Biochemist: How does a binder cover greasy and aromatic side chains while satisfying the histidines and charges among them? That is the problem at this helical site on a Pseudomonas DUS-like FMN-binding domain-containing protein.

The target: MERILLEHLAALHVFYGDVMGVRIARKHVGWYLATLPGAREFRALFNRLEDTEAQCANVREFFSQGCKGPDNQNDKEVAA

The starting 70-residue minibinder: NEDEDEDESASATAALRRLFLAILEMSKSDTQKDFLRFARKNGSESPEEVERRIDRMFAKLRSSVERQLS

In silico complex, binder last:
Amino acid sequence: MERILLEHLAALHVFYGDVMGVRIARKHVGWYLATLPGAREFRALFNRLEDTEAQCANVREFFSQGCKGPDNQNDKEVAA
Amino acid sequence: NEDEDEDESASATAALRRLFLAILEMSKSDTQKDFLRFARKNGSESPEEVERRIDRMFAKLRSSVERQLS
């Protein structure tokens, strides 16, 4: 989820520009966050951010702390 | 093995893919609604040019979802 969310967020910032992109991102990122239990407080924080870099940094931080460790996708990389 | 466990994993991946694509559809629809207002404000881009930018943006995002969750 994190990678796709960050790509979407960055695309909104590019399309709408820094000022409008921040505002639009609050709604569109909110759709992702609605699927995550325990994201209510983060959503409130996210909606107060007023800078594109802050939005990206806080999303990365949220998933780093709230998401499990690096093995959320199988321990072994494709043991294949 | 034919592996019913694999069915569950593939089903979860397909569910995530559908969820992300649905979010992208909502985001695209909302962005298309905004483009009328955005285009009038700027006045420098034709509605067709803005719509093509929206299509390209979401085509890239859709491809990323399909690549990561295929």
């Amino acid at each position: 989820m994190e990678r796709i969310l960050l790509e979407h967020l960055a695309a909104l910032h590019v399309f709408y520009g820094d000022v409008m992109g921040v505002r639009i991102a609050r709604k569109h990122v909110g759709w992702y966050l609605a699927t995550l239990p325990g994201a209510r407080e983060f959503r409130a924080l996210f909606n107060r951010l007023e800078d594109t870099e802050a939005q990206c940094a806080n999303v990365r931080e949220f998933f780093s702390q709230g998401c499990k460790g690096p093995d959320n996708q199988n321990d072994k990389e494709v043991a294949a | 093995n034919e592996d019913e466990d694999e069915d569950e994993s593939a089903s979860a991946t397909a569910a995530l893919r559908r969820l992300f694509l649905a979010i992208l559809e909502m985001s695209k629809s909302d962005t298309q609604k905004d483009f009328l207002r955005f285009a009038r404000k700027n006045g420098s881009e034709s509605p067709e040019e803005v719509e093509r930018r929206i299509d390209r943006m979401f085509a890239k995002l859709r491809s990323s979802v399909e690549r990561q969750l295929s």

Structural biologist: Every structure and outcome here comes from computational prediction, with nothing measured in a lab. Each variant is built on the incumbent, the best design so far, and its replacements stay only if it wins. Replaced residues are the binder's; those they touch are the target's.

Biochemist: Met26 touches target Trp31, and Ile54 touches Phe15. Is tyrosine in place of Met26, with glutamine in place of Ile54, predicted to strengthen binding?

Structural biologist: No, it appears far weaker, and no reliable complex emerges. Crowding or lost hydrophobic packing might be responsible.

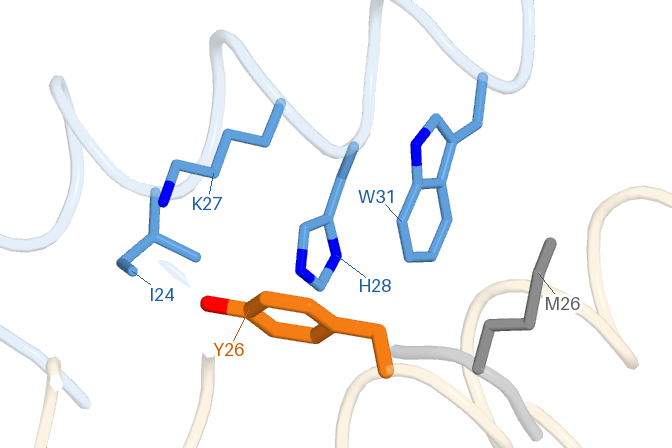
Tyrosine (orange) in place of Met26 (gray), with target Lys27, His28 and Trp31 (blue). Here and below, any dashes link polar atoms that lie close in one sampled model; some don't hold up in repeat predictions, and the text doesn't count them.

Biochemist: Asp5 has no lasting partner, Ile54 meets Phe15, and Leu69 meets Ile4. Would threonine, valine and tyrosine in their respective places destabilise the complex?

Structural biologist: No, it is likely stabilised, and this becomes the incumbent. Tyr69, in the binder's tail, keeps Ile4 and hydrogen-bonds to Met1's backbone. Val54 retains Phe15, while binder Phe35 gains Phe15 and Tyr16. Either gain could contribute.

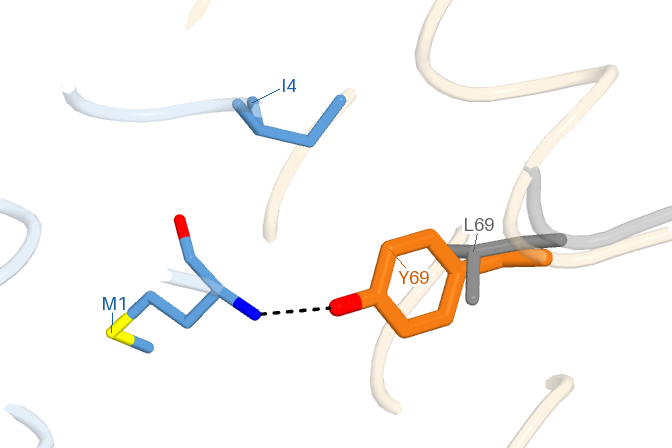
Tyrosine in place of Leu69, with target Met1 and Ile4.

Biochemist: Leu19 touches Thr35; Phe35 touches Phe15 and Tyr16; Leu61 touches Glu7, His8 and Ala11. Would glutamine, tyrosine and tryptophan in their places help or hurt?

Structural biologist: Hurt badly, by prediction. Tyr35 loses Tyr16, Trp61 loses Glu7, and binder Asp34 loses its hydrogen bond to Tyr16. Added bulk may disturb the fit.

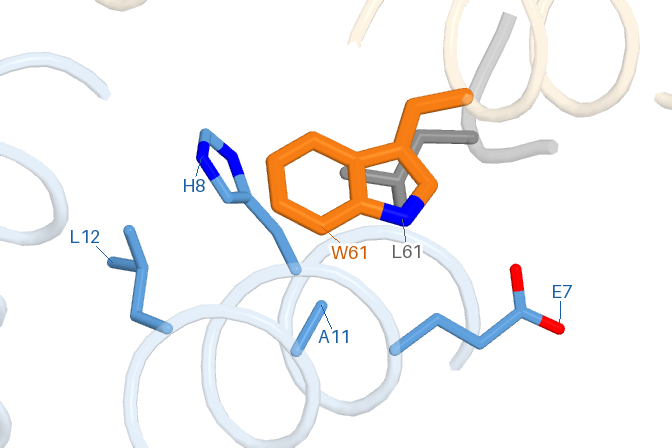
Tryptophan in place of Leu61, with target Glu7, His8 and Ala11.

Biochemist: Ile23 lies against Trp31 and Tyr32; Thr31 touches Phe15 and hydrogen-bonds to Tyr16. Is tighter binding predicted with methionine and leucine in their places?

Structural biologist: No, it looks much weaker. Met23 keeps both partners and Leu31 adds Leu12, but leucine cannot make threonine's hydrogen bond, a plausible cost.

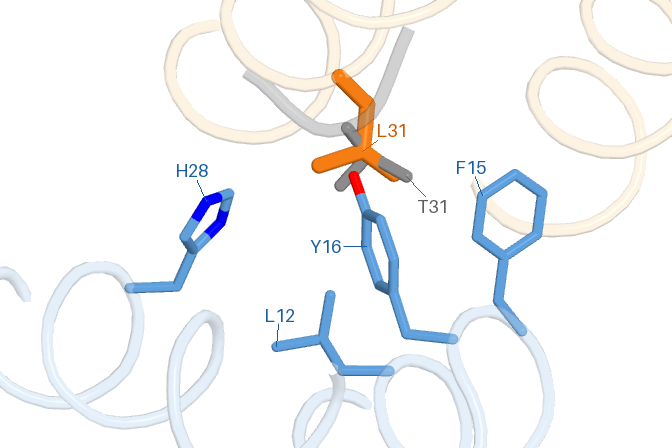
Leucine in place of Thr31, old binder overlaid on the new pose, with target Leu12, Phe15 and Tyr16.

Biochemist: Leu61 rests against Glu7, His8 and Ala11, and Gln68 against Arg3 and Ile4. Would you expect tryptophan and arginine in their places to be destabilising?

Structural biologist: Yes, probably severely. Trp61 keeps only His8, and Arg68 sits near positively charged Arg3, suggesting poor fit plus repulsion.

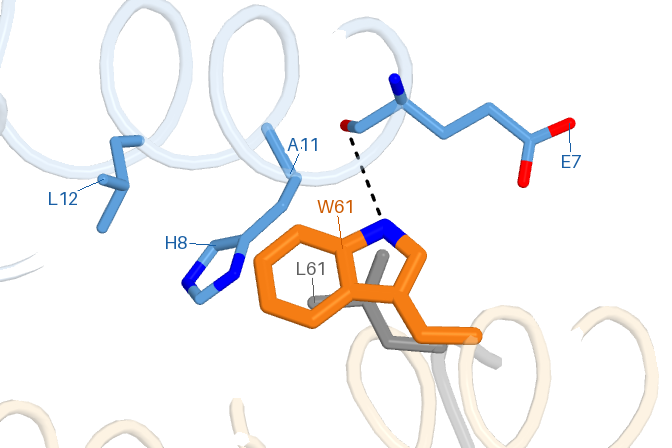
Tryptophan in place of Leu61, with target Glu7, His8 and Ala11.

Biochemist: Asp34 hydrogen-bonds to Tyr16, Phe35 covers Phe15 and Tyr16, and Leu61 spans Glu7, His8 and Ala11. Would glutamate, tyrosine and alanine in their places help?

Structural biologist: They are predicted to hurt greatly. Glu34 touches Tyr16 and Ile24 without that bond, Tyr35 keeps both rings, and Ala61 loses steady contact, probably leaving a gap.

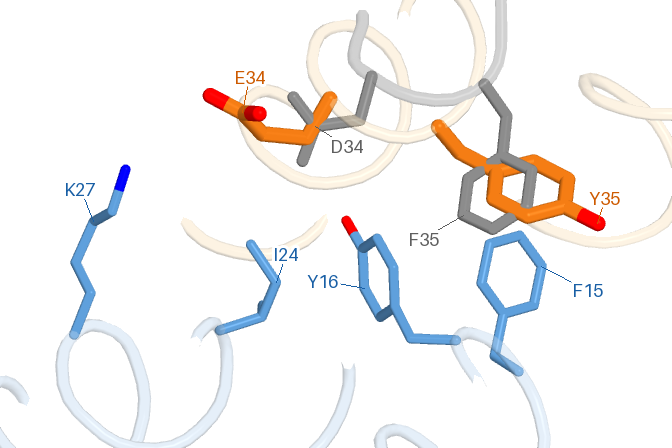
Glutamate and tyrosine in place of Asp34 and Phe35, with target Phe15, Tyr16 and Ile24.

Biochemist: Leu24 touches His8; Ser27 hydrogen-bonds to His8 and His28, and Ser64 to Glu7. Do alanine, alanine and isoleucine in their places raise predicted affinity?

Structural biologist: No, it falls sharply, and the binder's placement becomes uncertain. Removing both hydroxyls may leave polar target groups unsatisfied.

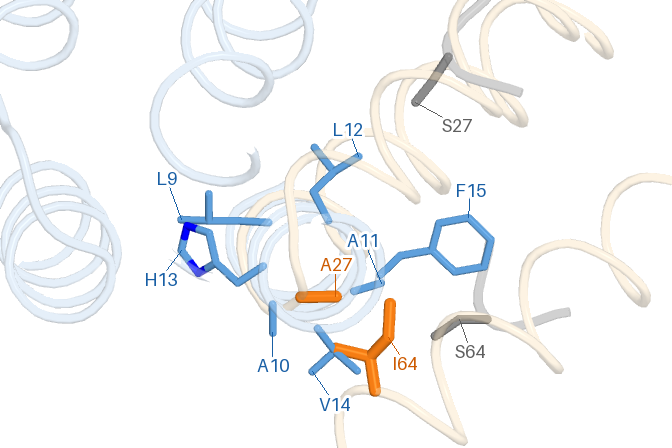
Alanine and isoleucine in place of Ser27 and Ser64, overlaid on the earlier pose, with target Leu9 through Phe15.

Biochemist: Would tyrosine in place of Leu24, which touches His8, and leucine in place of Val54, which touches Phe15, destabilise the complex?

Structural biologist: Yes, likely by a lot. Both are larger, so crowding is possible, but there is no trustworthy arrangement to inspect.

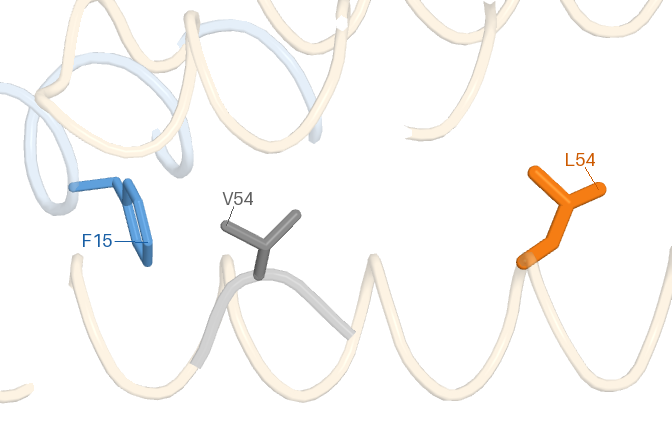
Leucine in place of Val54, overlaid on the earlier pose, with target Phe15.

Biochemist: Ala12 lacks a steady partner, Met26 meets Trp31, and Phe58 grazes His8. Would arginine, arginine and tyrosine in their places help or hurt?

Structural biologist: Help, by prediction, and all three join the incumbent. Arg12 reaches Gln73, Arg26 lies against Trp31, and Tyr58 brushes His8, Leu12 and His28. Arginine suits an aromatic face, though no replacement can be credited alone.

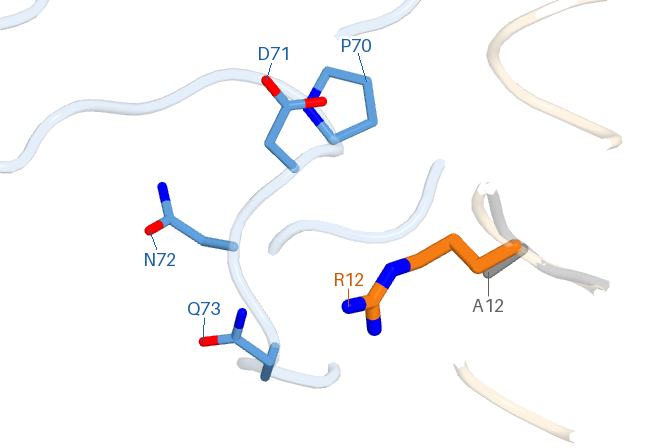
Arginine in place of Ala12, old binder overlaid on the new pose, with target Pro70 through Gln73.

Biochemist: Glu4 has no regular contact, Asp30 forms a salt bridge with Lys27, and Gln68 touches Arg3 and Ile4. Is stronger binding expected with leucine, serine and leucine in their places?

Structural biologist: No, it appears weaker. Leu4 stays unengaged and Leu68 keeps both partners. Ser30 hydrogen-bonds to Lys27, perhaps a poor substitute for a charge pair.

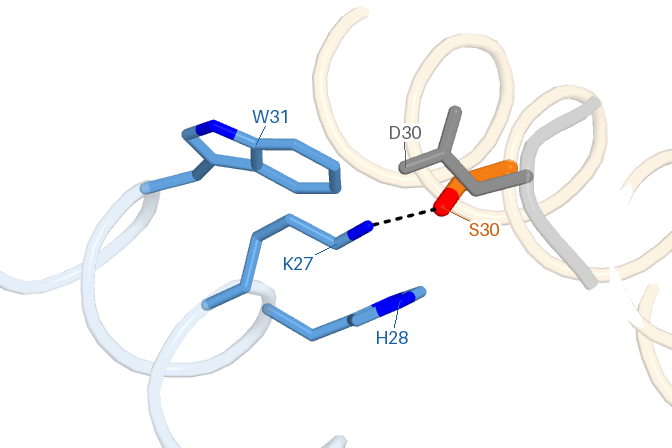
Serine in place of Asp30, with target Lys27, His28 and Trp31.

Biochemist: Asp34 hydrogen-bonds to Tyr16, Arg53 flanks Phe15, and Leu61 now touches Glu7 and His8. Would leucine, tryptophan and asparagine in their places be destabilising?

Structural biologist: Yes, likely so. Leu34 and Trp53 keep their neighbours, and Asn61 hydrogen-bonds to Glu7's backbone. That may not repay losing the Tyr16 bond and His8 packing.

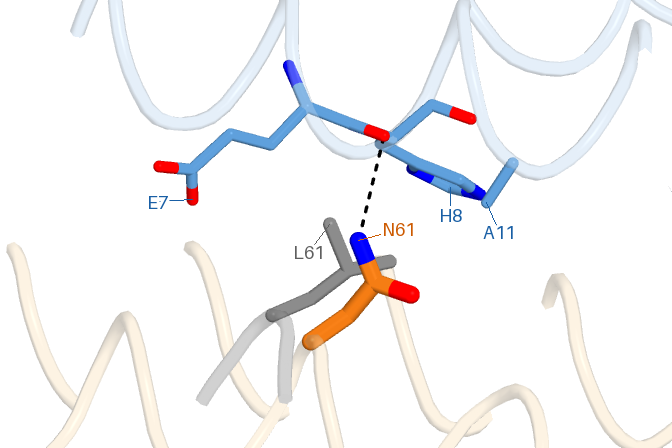
Asparagine in place of Leu61, with target Glu7, His8 and Ala11.

Biochemist: Ile23 contacts Trp31 and Tyr32, Phe35 contacts Phe15 and Tyr16, and Arg67 nothing consistently. Would methionine, histidine and glutamine in their places help?

Structural biologist: The prediction is substantial harm. Met23 keeps its partners, Gln67 stays free, and His35 loses Tyr16. Methionine's flexibility or histidine's polarity could loosen the packing.

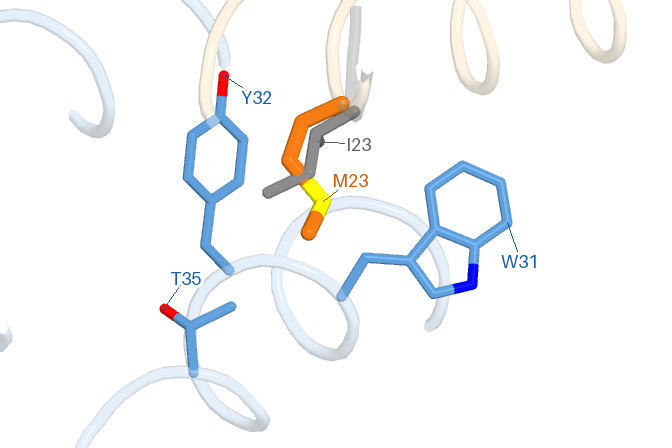
Methionine in place of Ile23, with target Trp31, Tyr32 and Thr35.

Biochemist: Phe35 meets Phe15 and Tyr16; Tyr58 skims His8, Leu12 and His28; Gln68 meets Arg3 and Ile4. Do alanine, phenylalanine and arginine in their places strengthen modelled binding?

Structural biologist: No, it looks weaker. Ala35 keeps only Phe15, Phe58 skims only His8, and binder Thr31 loses its Tyr16 bond. Arg68 gains a salt bridge to Glu7, possibly offset by repulsion from Arg3.

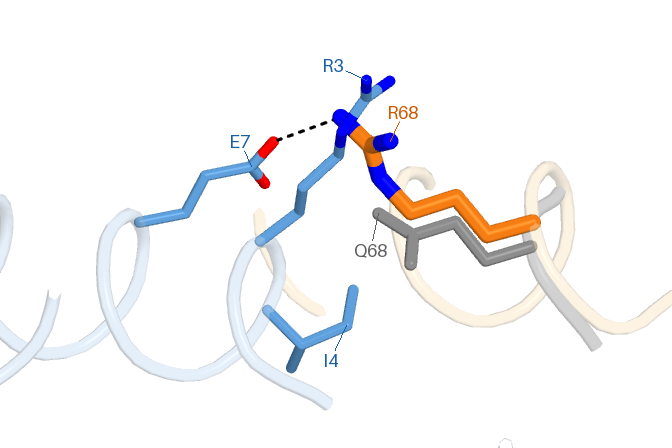
Arginine in place of Gln68, with target Arg3, Ile4 and Glu7.

Biochemist: Phe35 borders Phe15 and Tyr16, Arg53 borders Phe15, and Leu61 borders Glu7 and His8. Would lysine, lysine and tyrosine in their places destabilise the complex?

Structural biologist: Yes, a large loss is likely. Lys35 retains only Phe15, which Lys53 scarcely reaches, and Tyr61 trades His8 for Ala11. Thinner cover over the target's rings may matter.

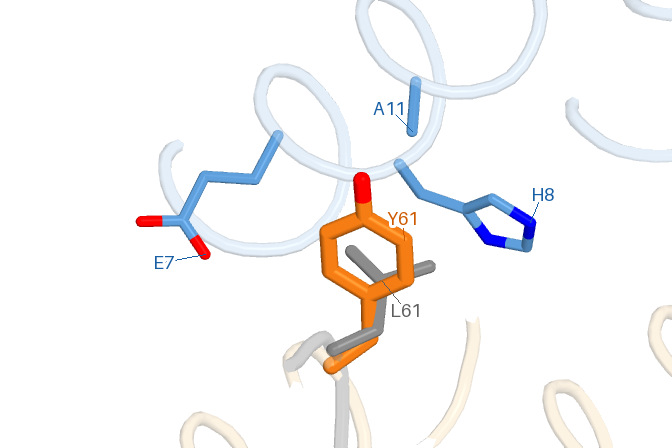
Tyrosine in place of Leu61, with target Glu7, His8 and Ala11.

Biochemist: Leu16 touches Pro70 and Asp71, and Phe20 touches Met1 and Tyr32. Would methionine and leucine in their places help or hurt?

Structural biologist: They are predicted to help, making this the incumbent. Met16 contacts Met1, while Leu20 keeps both partners and adds Ile4. Together they may fit this hydrophobic corner more closely.

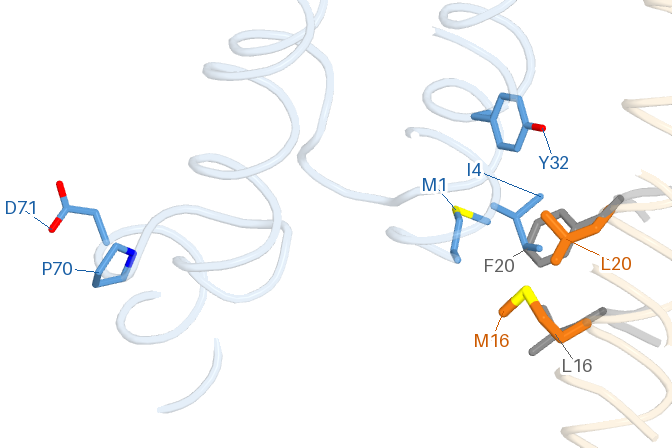
Methionine and leucine in place of Leu16 and Phe20, with target Met1, Ile4, Tyr32 and Pro70.

Biochemist: Leu19 meets Thr35; Ile23 meets Trp31 and Tyr32; Ser27 bridges His8 and His28 and touches Trp31. Is tighter binding predicted with alanine, phenylalanine and asparagine in their places?

Structural biologist: No, it appears far weaker. Ala19 merely grazes Trp31, Phe23 adds His8, and Asn27 keeps both histidine bonds. Binder Leu20, Leu24 and Arg26 lose contacts, suggesting the larger residues displace their neighbours.

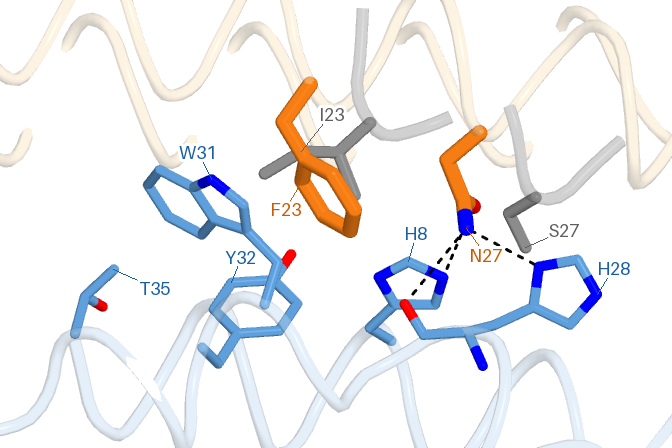
Phenylalanine and asparagine in place of Ile23 and Ser27, with target His8, His28, Trp31 and Tyr32.

Biochemist: Leu20 touches Met1, Ile4 and Tyr32; Arg26 touches Trp31; Phe35 touches Phe15 and Tyr16. Would glutamate, asparagine and tyrosine in their places be destabilising?

Structural biologist: Yes, probably strongly. Asn26 and Tyr35 keep their partners, but Glu20 loses Tyr32 and binder Asp34 leaves Tyr16. A carboxylate in a greasy corner is plausibly costly.

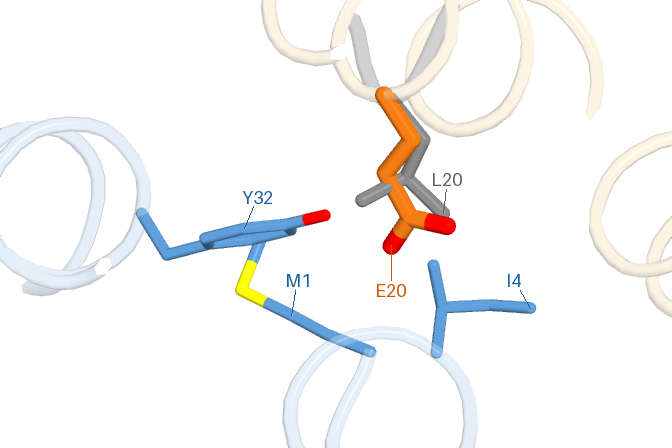
Glutamate in place of Leu20, with target Met1, Ile4 and Tyr32.

Biochemist: Leu19 adjoins Thr35, Ile23 adjoins Trp31 and Tyr32, and Asp30 pairs with Lys27 beside Trp31. Would tyrosine, tryptophan and glutamine in their places help?

Structural biologist: They are expected to hurt greatly. Tyr19 makes only glancing contacts, Trp23 spreads onto His8 and His28, and Gln30 touches Lys27 without a salt bridge. Crowding and the lost charge may both count.

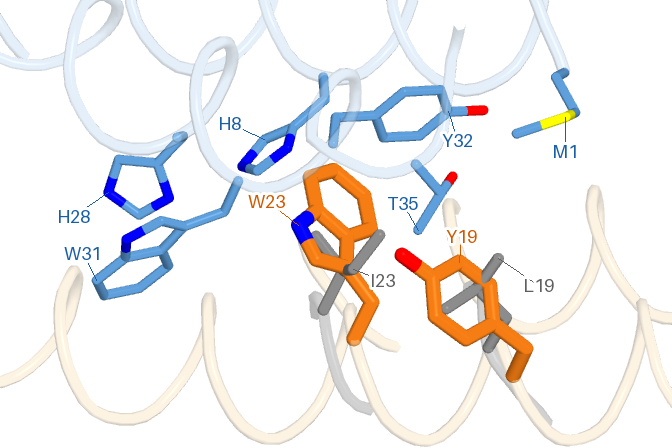
Tyrosine and tryptophan in place of Leu19 and Ile23, with target His8, His28, Trp31, Tyr32 and Thr35.

Biochemist: Arg53 leans on Phe15, and Tyr69 hydrogen-bonds to Met1's backbone. Do leucine and tryptophan in their places raise predicted affinity?

Structural biologist: No, it drops steeply. Leu53 keeps Phe15, but Trp69 only brushes Met1 and Ile4. The missing backbone bond is a possible cause.

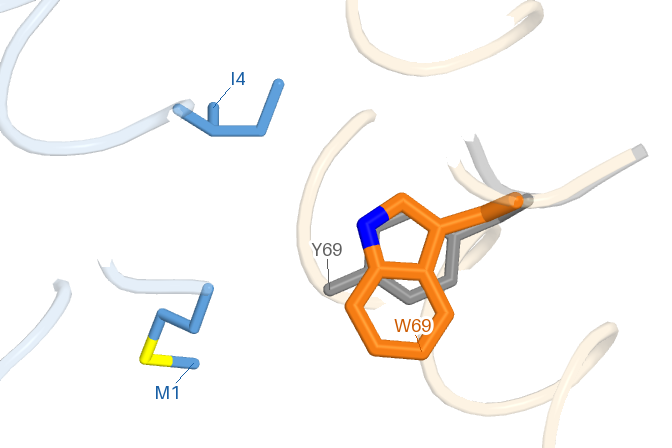
Tryptophan in place of Tyr69, old binder overlaid on the new pose, with target Met1 and Ile4.

Biochemist: Which design comes out best?

Structural biologist: The one carrying Thr5, Arg12, Met16, Leu20, Arg26, Val54, Tyr58 and Tyr69, predicted to be far better than the start.

Its sequence: NEDETEDESASRTAAMRRLLLAILERSKSDTQKDFLRFARKNGSESPEEVERRVDRMYAKLRSSVERQYS

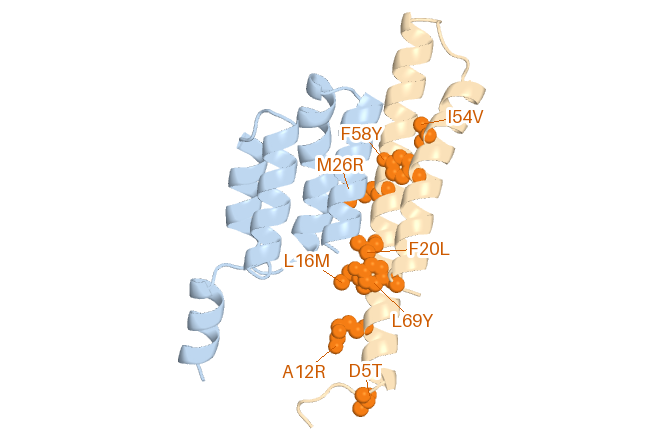
The final complex, target pale blue and binder pale orange, with changed side chains as orange spheres.

Biochemist: What does this target want from a binder?

Structural biologist: Replacements come in groups, so individual preferences are inferences. On the binder's first helix, the predictions favor medium-sized hydrophobic residues at 16, 19, 20, 23 and 24, against target Met1, Ile4, His8, Trp31, Tyr32 and Thr35, and accommodate Arg26 beside Trp31. They favor short polar partners: Ser27 for the histidines, Asp30 for Lys27, and Thr31 and Asp34 for Tyr16.

Binder Phe35, Arg53, Val54 and Met57 surround target Phe15. Further along the second helix and tail, the favored design has Leu61 against His8, with the hydroxyls of Ser64 and Tyr69 available to Glu7 and Met1's backbone.

The predictions argue against large aromatics at binder positions 23 and 61, negative charge at 20, positive charge at 68, replacing Phe35, and giving up the hydrogen bonds to target Tyr16 or the salt bridge to Lys27.